Variants of a helical minibinder against a DUF4129 domain

A surface that mixes valine, leucine and proline with charged aspartates poses a double problem: a binder has to cover the nonpolar side chains without stripping water from the carboxylates and leaving them unpaired. The site examined here, on a DUF4129 domain-containing protein from Micrococcales, presented that mixture across helices and loops. All structures were computed, and every change in binding reflects how a prediction model scored the interface, with nothing measured.

Target sequence: MPAPLPEAVADELTRLVRRWQALPLDQALSFSAPVRALAQQYAAARHPGIPLPDLGPAVLPDQLTVVLYDALAAGDVTPAAAHADLVGLRRTLSARPNAGSRPVE

Starting binder, 86 residues: SLERLVREAMELAREAEEENPEKSELANLVALVAAFAGFSDGTGPWARAVVRAILRRVKDARVGRESRELRRLVRELEREVPWLRQ

The two are predicted to dock like this:
């Protein structure tokens, strides 16, 4: 039986996916690059030089999830490092002026 | 081959993009599964379980069940990668 995903990593993945799904499409598109860069980083640890296919923003969280699980299982990233990466990414998604309530509009 | 399946799934996604966005998304999920299978050379059970769950989402979707093209791609993918059959 496989070990469960470490709780801290699973929590941050859930938060990331929820944040991503709440974004208007134009904002999700503008954030695709940082999410893709992290997914590519995990994929490159296993298969250096092989680019992650560009399958659009709707599939990108699934791509990140797959490559993250693979990197964790292979030992290429620690749970602590993965947690920090996901927290950093979520903070990037939250840094926009409309990440919370907007005073106008 | 898996590379051919990735190409065919991405082409289907591109063809369906405007008139059937759900079909396009499902085709891109098939491309993801095929690409990951080509990536992985001994992937642990967690990654395999995630990939199987993604493929199951395609198979369970109405558009996935009704599309001849998606059914063919899924069948070929499961033939190429037997551990996807769960």
């Amino acid at each position: 039986m496989p070990a469960p995903l470490p709780e801290a990593v699973a929590d941050e993945l859930t938060r990331l996916v929820r944040r991503w799904q709440a974004l208007p499409l134009d904002q999700a598109l503008s954030f695709s690059a940082p999410v893709r860069a992290l997914a590519q980083q995990y994929a490159a640890a296993r298969h250096p030089g092989i680019p992650l296919p560009d399958l659009g923003p709707a599939v990108l969280p699934d791509q990140l999830t797959v490559v993250l699980y693979d990197a964790l299982a292979a030992g290429d990233v620690t749970p602590a490092a993965a947690h920090a990466d996901l927290v950093g990414l979520r903070r990037t998604l939250s840094a926009r002026p409309n990440a919370g309530s907007r005073p106008v509009e | 081959s898996l590379e051919r399946l990735v190409r065919e799934a991405m082409e289907l996604a591109r063809e369906a993009e405007e008139e059937n966005p759900e079909k396009s998304e499902l085709a891109n999920l098939v491309a993801l599964v095929a690409a990951f299978a080509g990536f992985s050379d001994g992937t642990g059970p967690w990654a395999r379980a995630v990939v199987r769950a993604i493929l199951r989402r395609v198979k369970d979707a109405r558009v996935g069940r009704e599309s001849r093209e998606l059914r063919r791609l899924v069948r070929e993918l499961e033939r190429e990668v037997p551990w996807l059959r769960q």

The starting binder met the target mainly through its second and third helices. Binder Leu29, Leu32 and Phe36 lay along the target helix bearing Val59, Asp62, Val66 and Asp70, and binder Arg57 formed a salt bridge with target Asp62. Each trial was made on, and compared with, the best design up to that point, called the template.

The first trial put histidine in place of Ala35, in the binder's second helix, and gave a large predicted gain. Alanine had only grazed Pro53 in a target loop, whereas the imidazole rested against it, plausibly supplying a flat face for the proline ring. Elsewhere, binder Phe36 moved from target Asp70 to Val67. The backbones of binder Gly42 and Gly44 gained hydrogen bonds to target Arg46 and Asp70, respectively, while that of binder Phe39 lost one to target His47. His35 entered the template.

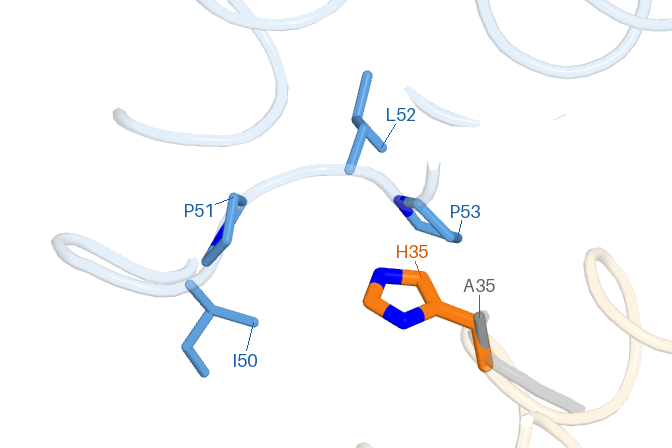
Histidine (orange) in place of binder Ala35 (gray), with target Ile50, Pro51, Leu52 and Pro53 in blue. In every panel, a dashed line is a polar contact in that particular model; the text goes by what most predictions agree on, which may be fewer bonds.

Phenylalanine in place of Gly44, in a binder loop, left the ranking essentially unchanged. The glycine's backbone hydrogen bond to target Asp70 gave way to packing against target Val66 and Asp70, perhaps an even exchange. The template kept glycine.

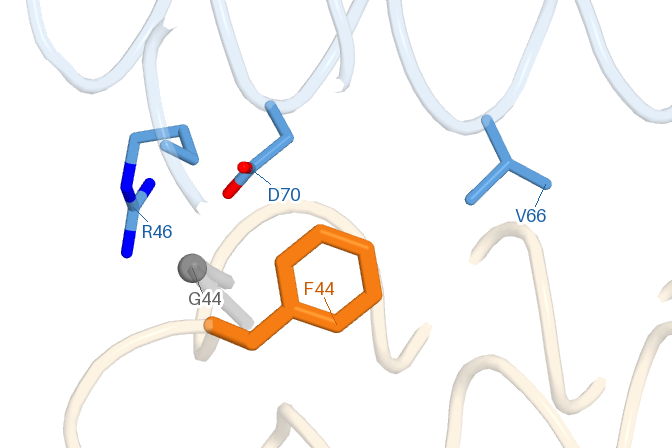
Phenylalanine in place of binder Gly44, near target Arg46, Val66 and Asp70.

With phenylalanine in place of Leu32, in the second helix, the binder ranked lower. Leucine had touched target Val59, Asp62 and Gln63; the ring kept only Gln63 and reached Val66. Binder Phe36 also slipped from target Val67 back to Asp70, suggesting that added bulk one turn away disturbed its nonpolar seat. The mutation was dropped.

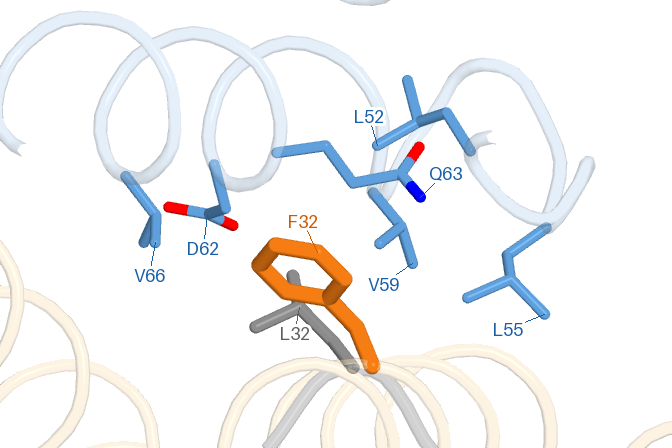
Phenylalanine in place of binder Leu32, with target Val59, Asp62, Gln63 and Val66.

Proline in place of Trp46, near the start of the binder's third helix, was superior by the score. Tryptophan had hydrogen-bonded to the backbone of target Ala3 and touched Ala3, Pro6, Tyr69, Leu72 and Ala73. Proline met only target Ala73, although binder Ala49 now reached target Pro2. The reduced contact did not explain the gain; one possibility is that proline's rigid backbone suited the first turn of the helix. Pro46 was carried forward.

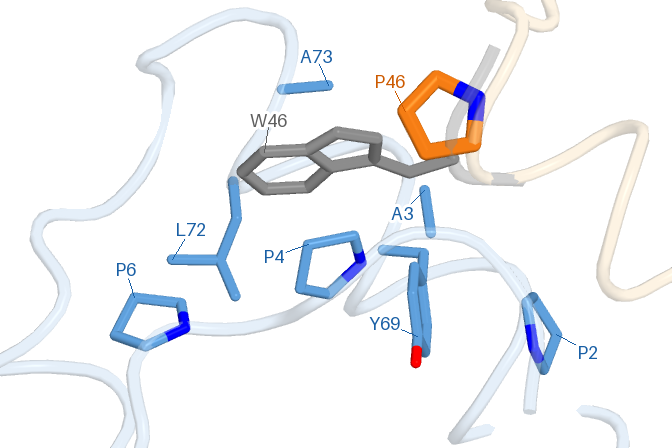
Proline in place of binder Trp46, with target residues including Ala3, Pro6, Tyr69, Leu72 and Ala73.

The next trial combined valine in place of Leu32 with threonine in place of Ala47, in the binder's second and third helices, and predicted binding was stronger. Valine kept the contact with target Gln63 and exchanged Asp62 for Val59, a more natural nonpolar partner. Where alanine had simply leaned on target Asp70, threonine added hydrogen bonds to its side chain and backbone. Binder Gly44 lost its own bond to that aspartate, and binder Pro46 left target Ala73. Neither mutation could be credited separately, and both joined the template.

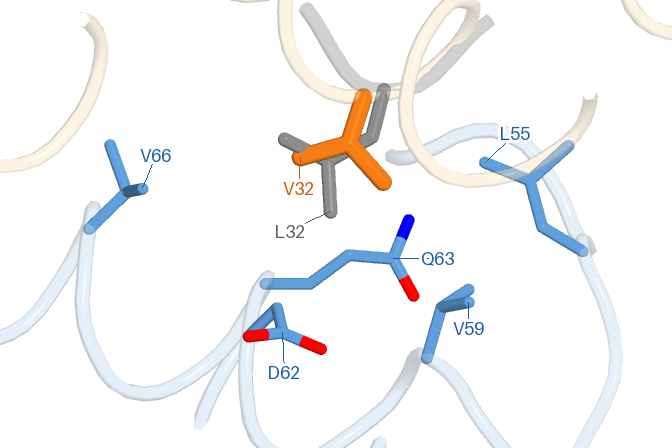
Valine in place of binder Leu32, among target Leu55, Val59, Asp62, Gln63 and Val66.

Alanine in place of Phe36, in the binder's second helix, brought a large predicted loss. The ring had spanned target Leu52, Val66 and Val67, but the methyl group scarcely reached Val66, presumably leaving this hydrophobic patch poorly covered. Hydrogen bonds from binder Gly42 to target Arg46 and from binder Thr47 to target Asp70 also disappeared, though binder Thr43 gained one to the same aspartate. Phe36 stayed.

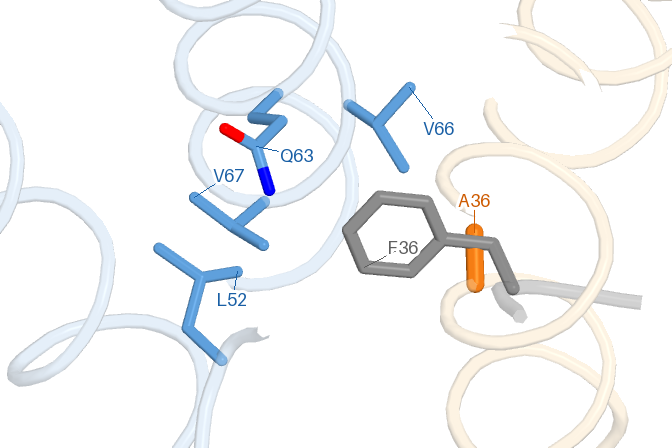
Alanine in place of binder Phe36, facing target Leu52, Gln63, Val66 and Val67.

Arginine in place of Glu25 together with valine in place of Phe36, both in the binder's second helix, ranked far lower. Arginine touched target Ala58, as glutamate had. Valine held target Val66 but missed Leu52 and Val67, and binder Thr47 lost its bond to the target Asp70 side chain. New contacts from binder Met10 to target Pro53 and binder Pro46 to target Tyr69 did not compensate. The result fitted a need for the ring, though arginine may have contributed, and neither mutation was kept.

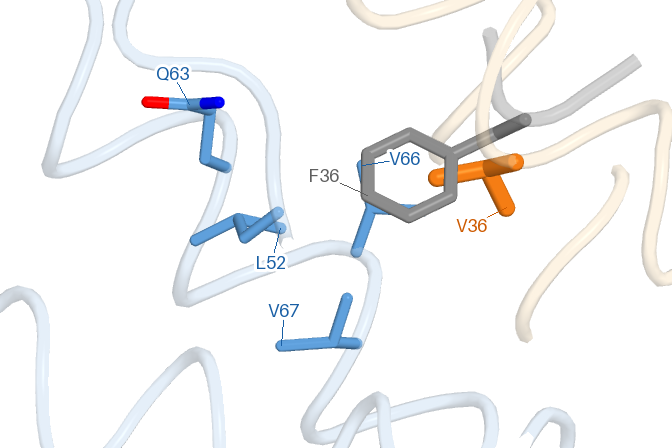
Valine in place of binder Phe36, beside target Leu52, Gln63, Val66 and Val67.

Pairing arginine in place of binder Glu25 with leucine in place of Val32 was predicted to destabilize the complex. Position 25 again stayed against target Ala58, leucine traded target Val59 for Asp62, and binder Val50 picked up target Pro2. Exchanging a nonpolar neighbor for a charged one may have been unfavorable, but its effect could not be separated from the charge reversal at position 25. The template stood.

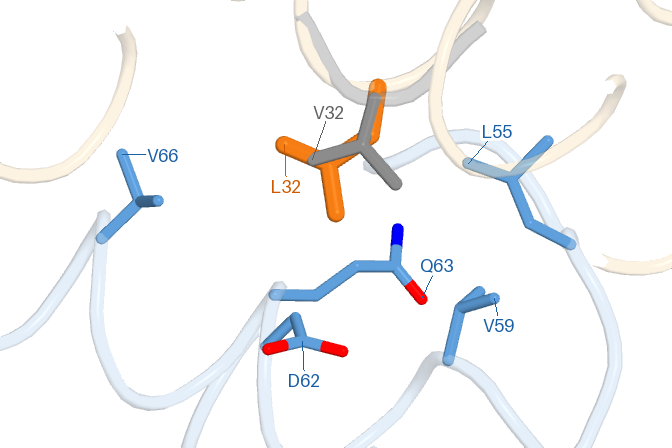
Leucine in place of binder Val32, with target Leu55, Val59, Asp62, Gln63 and Val66.

Tryptophan in place of Phe39, late in the binder's second helix, was inferior by the score. Phenylalanine had sat against target His47 and Ile50. The indole kept His47 and reached target Ala43, Val67 and Asp70, but left Ile50, and binder Thr47 lost its bond to the target Asp70 backbone. The larger ring may have intruded on that polar pairing, and it was not retained.

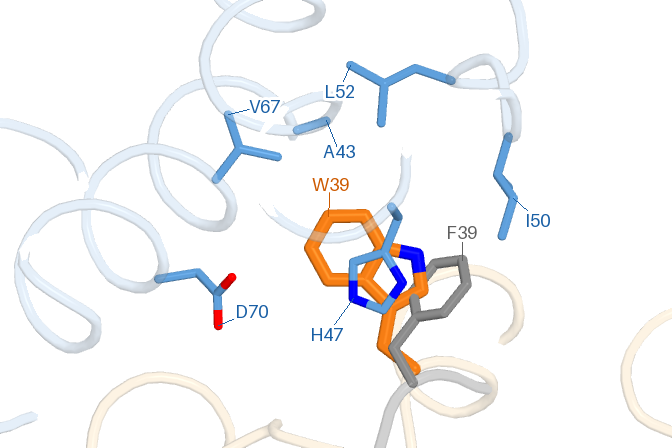
Tryptophan in place of binder Phe39, among target Ala43, His47, Ile50, Leu52, Val67 and Asp70.

With histidine in place of Arg57, in the binder's third helix, predicted binding was much weaker. The salt bridge to target Asp62 vanished, and histidine found no lasting partner, probably because it is shorter and mostly uncharged. Binder Thr47 also lost its bond to the target Asp70 backbone, and binder Ala49 parted from target Pro2. Arginine remained.

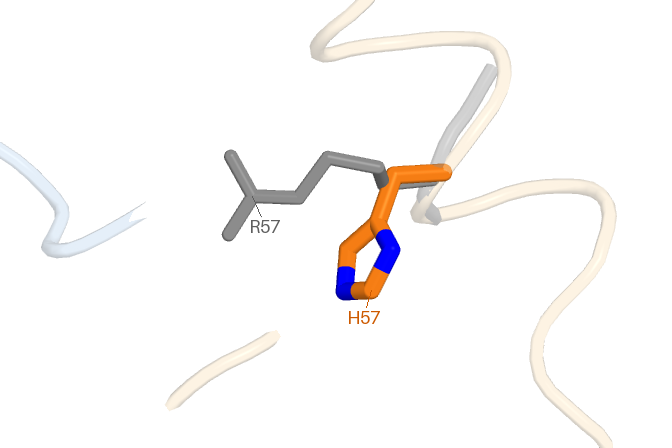
Histidine in place of binder Arg57, with the old binder overlaid on the new pose and no target residue near enough to draw.

Leucine in place of binder Phe36 ranked far below the template and was set aside. The variant could not be placed reliably on the target, so there were no trustworthy contacts to compare with those of the ring on target Leu52, Val66 and Val67. Taken with the alanine and valine variants, it suggested that hydrophobicity was insufficient without the size or flat shape of phenylalanine.

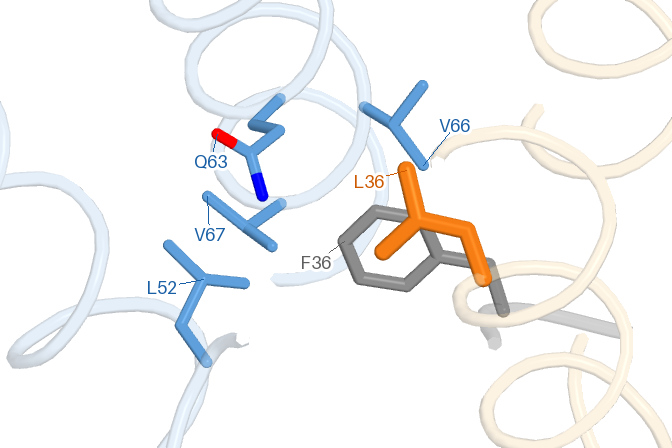
Leucine in place of binder Phe36, shown with target Leu52, Gln63, Val66 and Val67.

Glutamine in place of Glu25 and alanine in place of Val51, the latter in the binder's third helix, together produced a large predicted loss. Glutamine still touched target Ala58, but alanine gave up valine's contact with target Val66. Binder Phe36 shifted from target Leu52 and Val67 to Asp70, while binder Thr47 lost its bond to that aspartate's side chain and met target Tyr69. Binder Val51 may have braced the central packing, although this trial alone could not divide the loss. Both mutations were discarded.

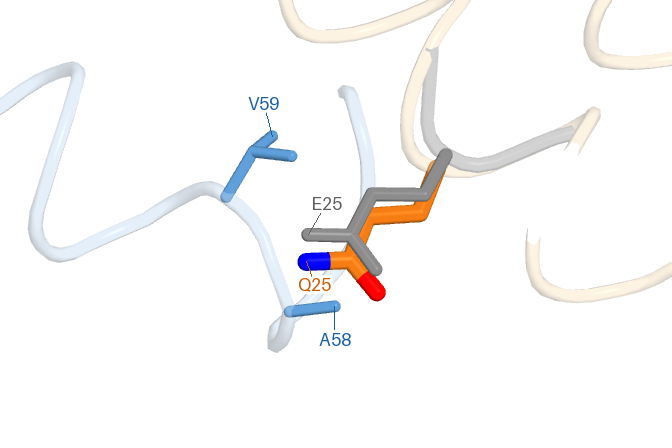
Glutamine in place of binder Glu25, next to target Ala58 and Val59.

Asparagine in place of binder His35 was far inferior by the score. It still contacted target Pro53, and the only contact lost was between binder Ala49 and target Pro2, which hardly explained so large an effect. A small amide may cover proline less well than an aromatic ring does. Histidine was retained.

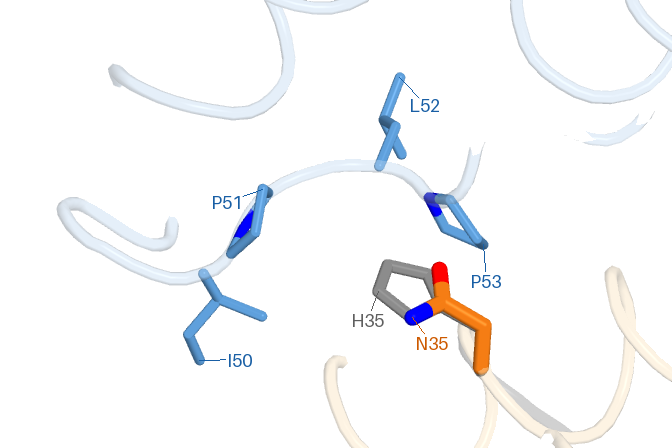
Asparagine in place of binder His35, beside target Ile50, Pro51, Leu52 and Pro53.

A binder with tyrosine in place of Glu25 and isoleucine in place of His35 ranked much lower. Tyrosine reached target Val59 as well as Ala58, and isoleucine stayed against target Pro53. However, binder Asn28 lost both its packing against target Leu55 and its hydrogen bond to that residue's backbone. Either mutation could have unsettled the fit along this loop, and neither was adopted.

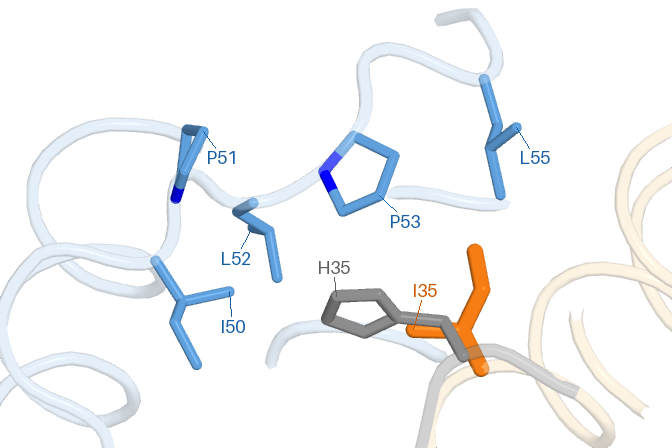
Isoleucine in place of binder His35, with target Ile50, Pro51, Leu52, Pro53 and Leu55.

Histidine in place of Leu29, in the binder's second helix, was predicted to destabilize the complex severely. Leucine had rested on target Val59 and Asp62; histidine kept the first contact and hydrogen-bonded to the aspartate. Binder Val50 and Ile54 gained contacts with target Thr65 and Asp62, respectively, while binder Thr47 stopped packing against target Asp70. The new bond may not have repaid the cost of removing water from a polar ring. Leu29 stayed.

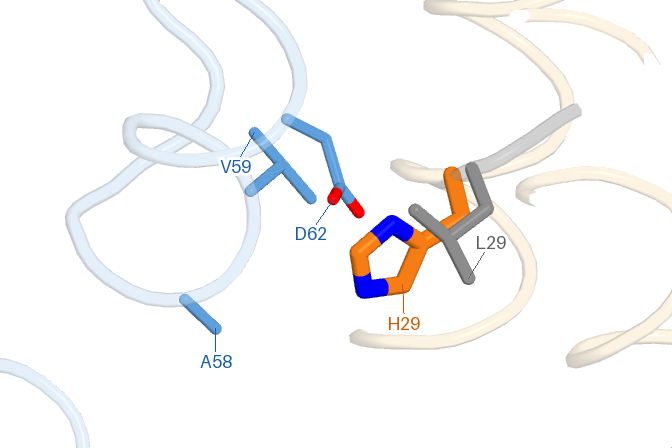
Histidine in place of binder Leu29, near target Ala58, Val59 and Asp62.

Methionine in place of binder Leu29 gave a predicted loss, milder than that with histidine. It only brushed target Val59 and Asp62. Binder Ile54 gained contact with target Asp62, and binder Thr47 lost its bond to the target Asp70 backbone. The flexible, unbranched chain seemed to fit less snugly than leucine, which the template kept.

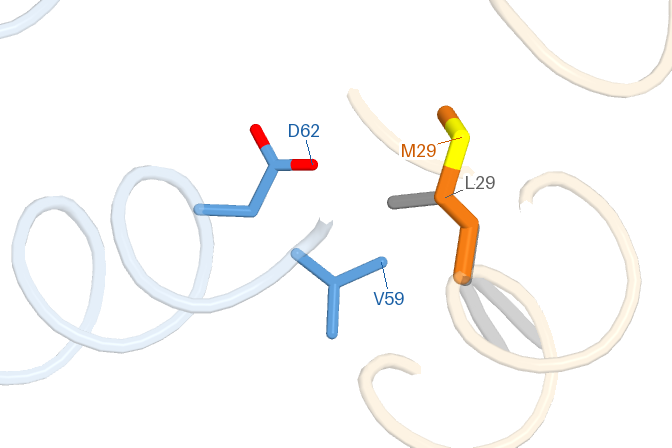
Methionine in place of binder Leu29, with target Val59 and Asp62.

Glutamine in place of binder Glu25, this time alone, ranked lower and was not kept. Both side chains touched target Ala58, so the contacts offered no explanation, though the negative charge may have mattered. The loss was smaller than when alanine also replaced binder Val51, implying that shortening that valine had carried its own cost.

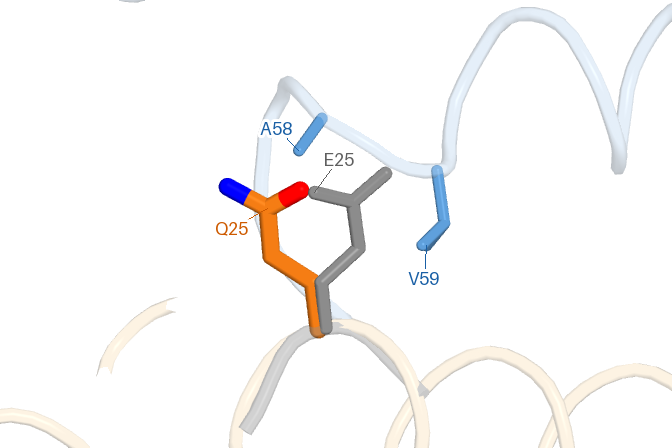
Glutamine in place of binder Glu25, shown with target Ala58 and Val59.

The best design overall carried Val32, His35, Pro46 and Thr47. It ranked far above the starting binder, and its interface was predicted with confidence.

Final binder: SLERLVREAMELAREAEEENPEKSELANLVAVVAHFAGFSDGTGPPTRAVVRAILRRVKDARVGRESRELRRLVRELEREVPWLRQ

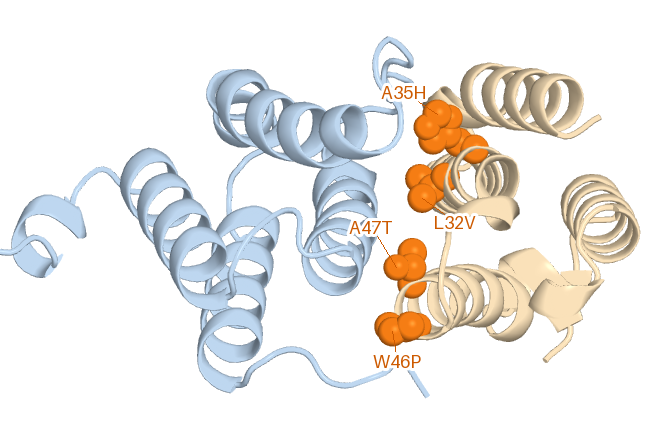
The whole final complex, with the target pale blue, the binder pale orange and side chains that differ from the start as orange spheres.

Against this target, the predictions favored a closely fitted nonpolar center: phenylalanine at binder position 36 over target Leu52, Val66 and Val67, leucine at 29 against target Val59, and valine at 51 against target Val66. Around it they favored a histidine ring at binder position 35 on target Pro53, phenylalanine at 39 beside target His47 and Ile50, and a long, positive arginine at 57 for target Asp62. A compact valine at binder position 32 and a threonine at 47, hydrogen-bonded to target Asp70, were favored as a pair. Binder Pro46 and Glu25 were preferred for reasons the contacts left open.

In the binder, the predictions argued against smaller aliphatic side chains at 36, alanine at 51, extra aromatic bulk at 32 or 39, polar or flexible replacements at 29, and giving up the ring at 35 or the salt bridge at 57. Several lower-ranked variants gained a contact or hydrogen bond while disturbing others, so an added interaction is best judged by what happens to its neighbors.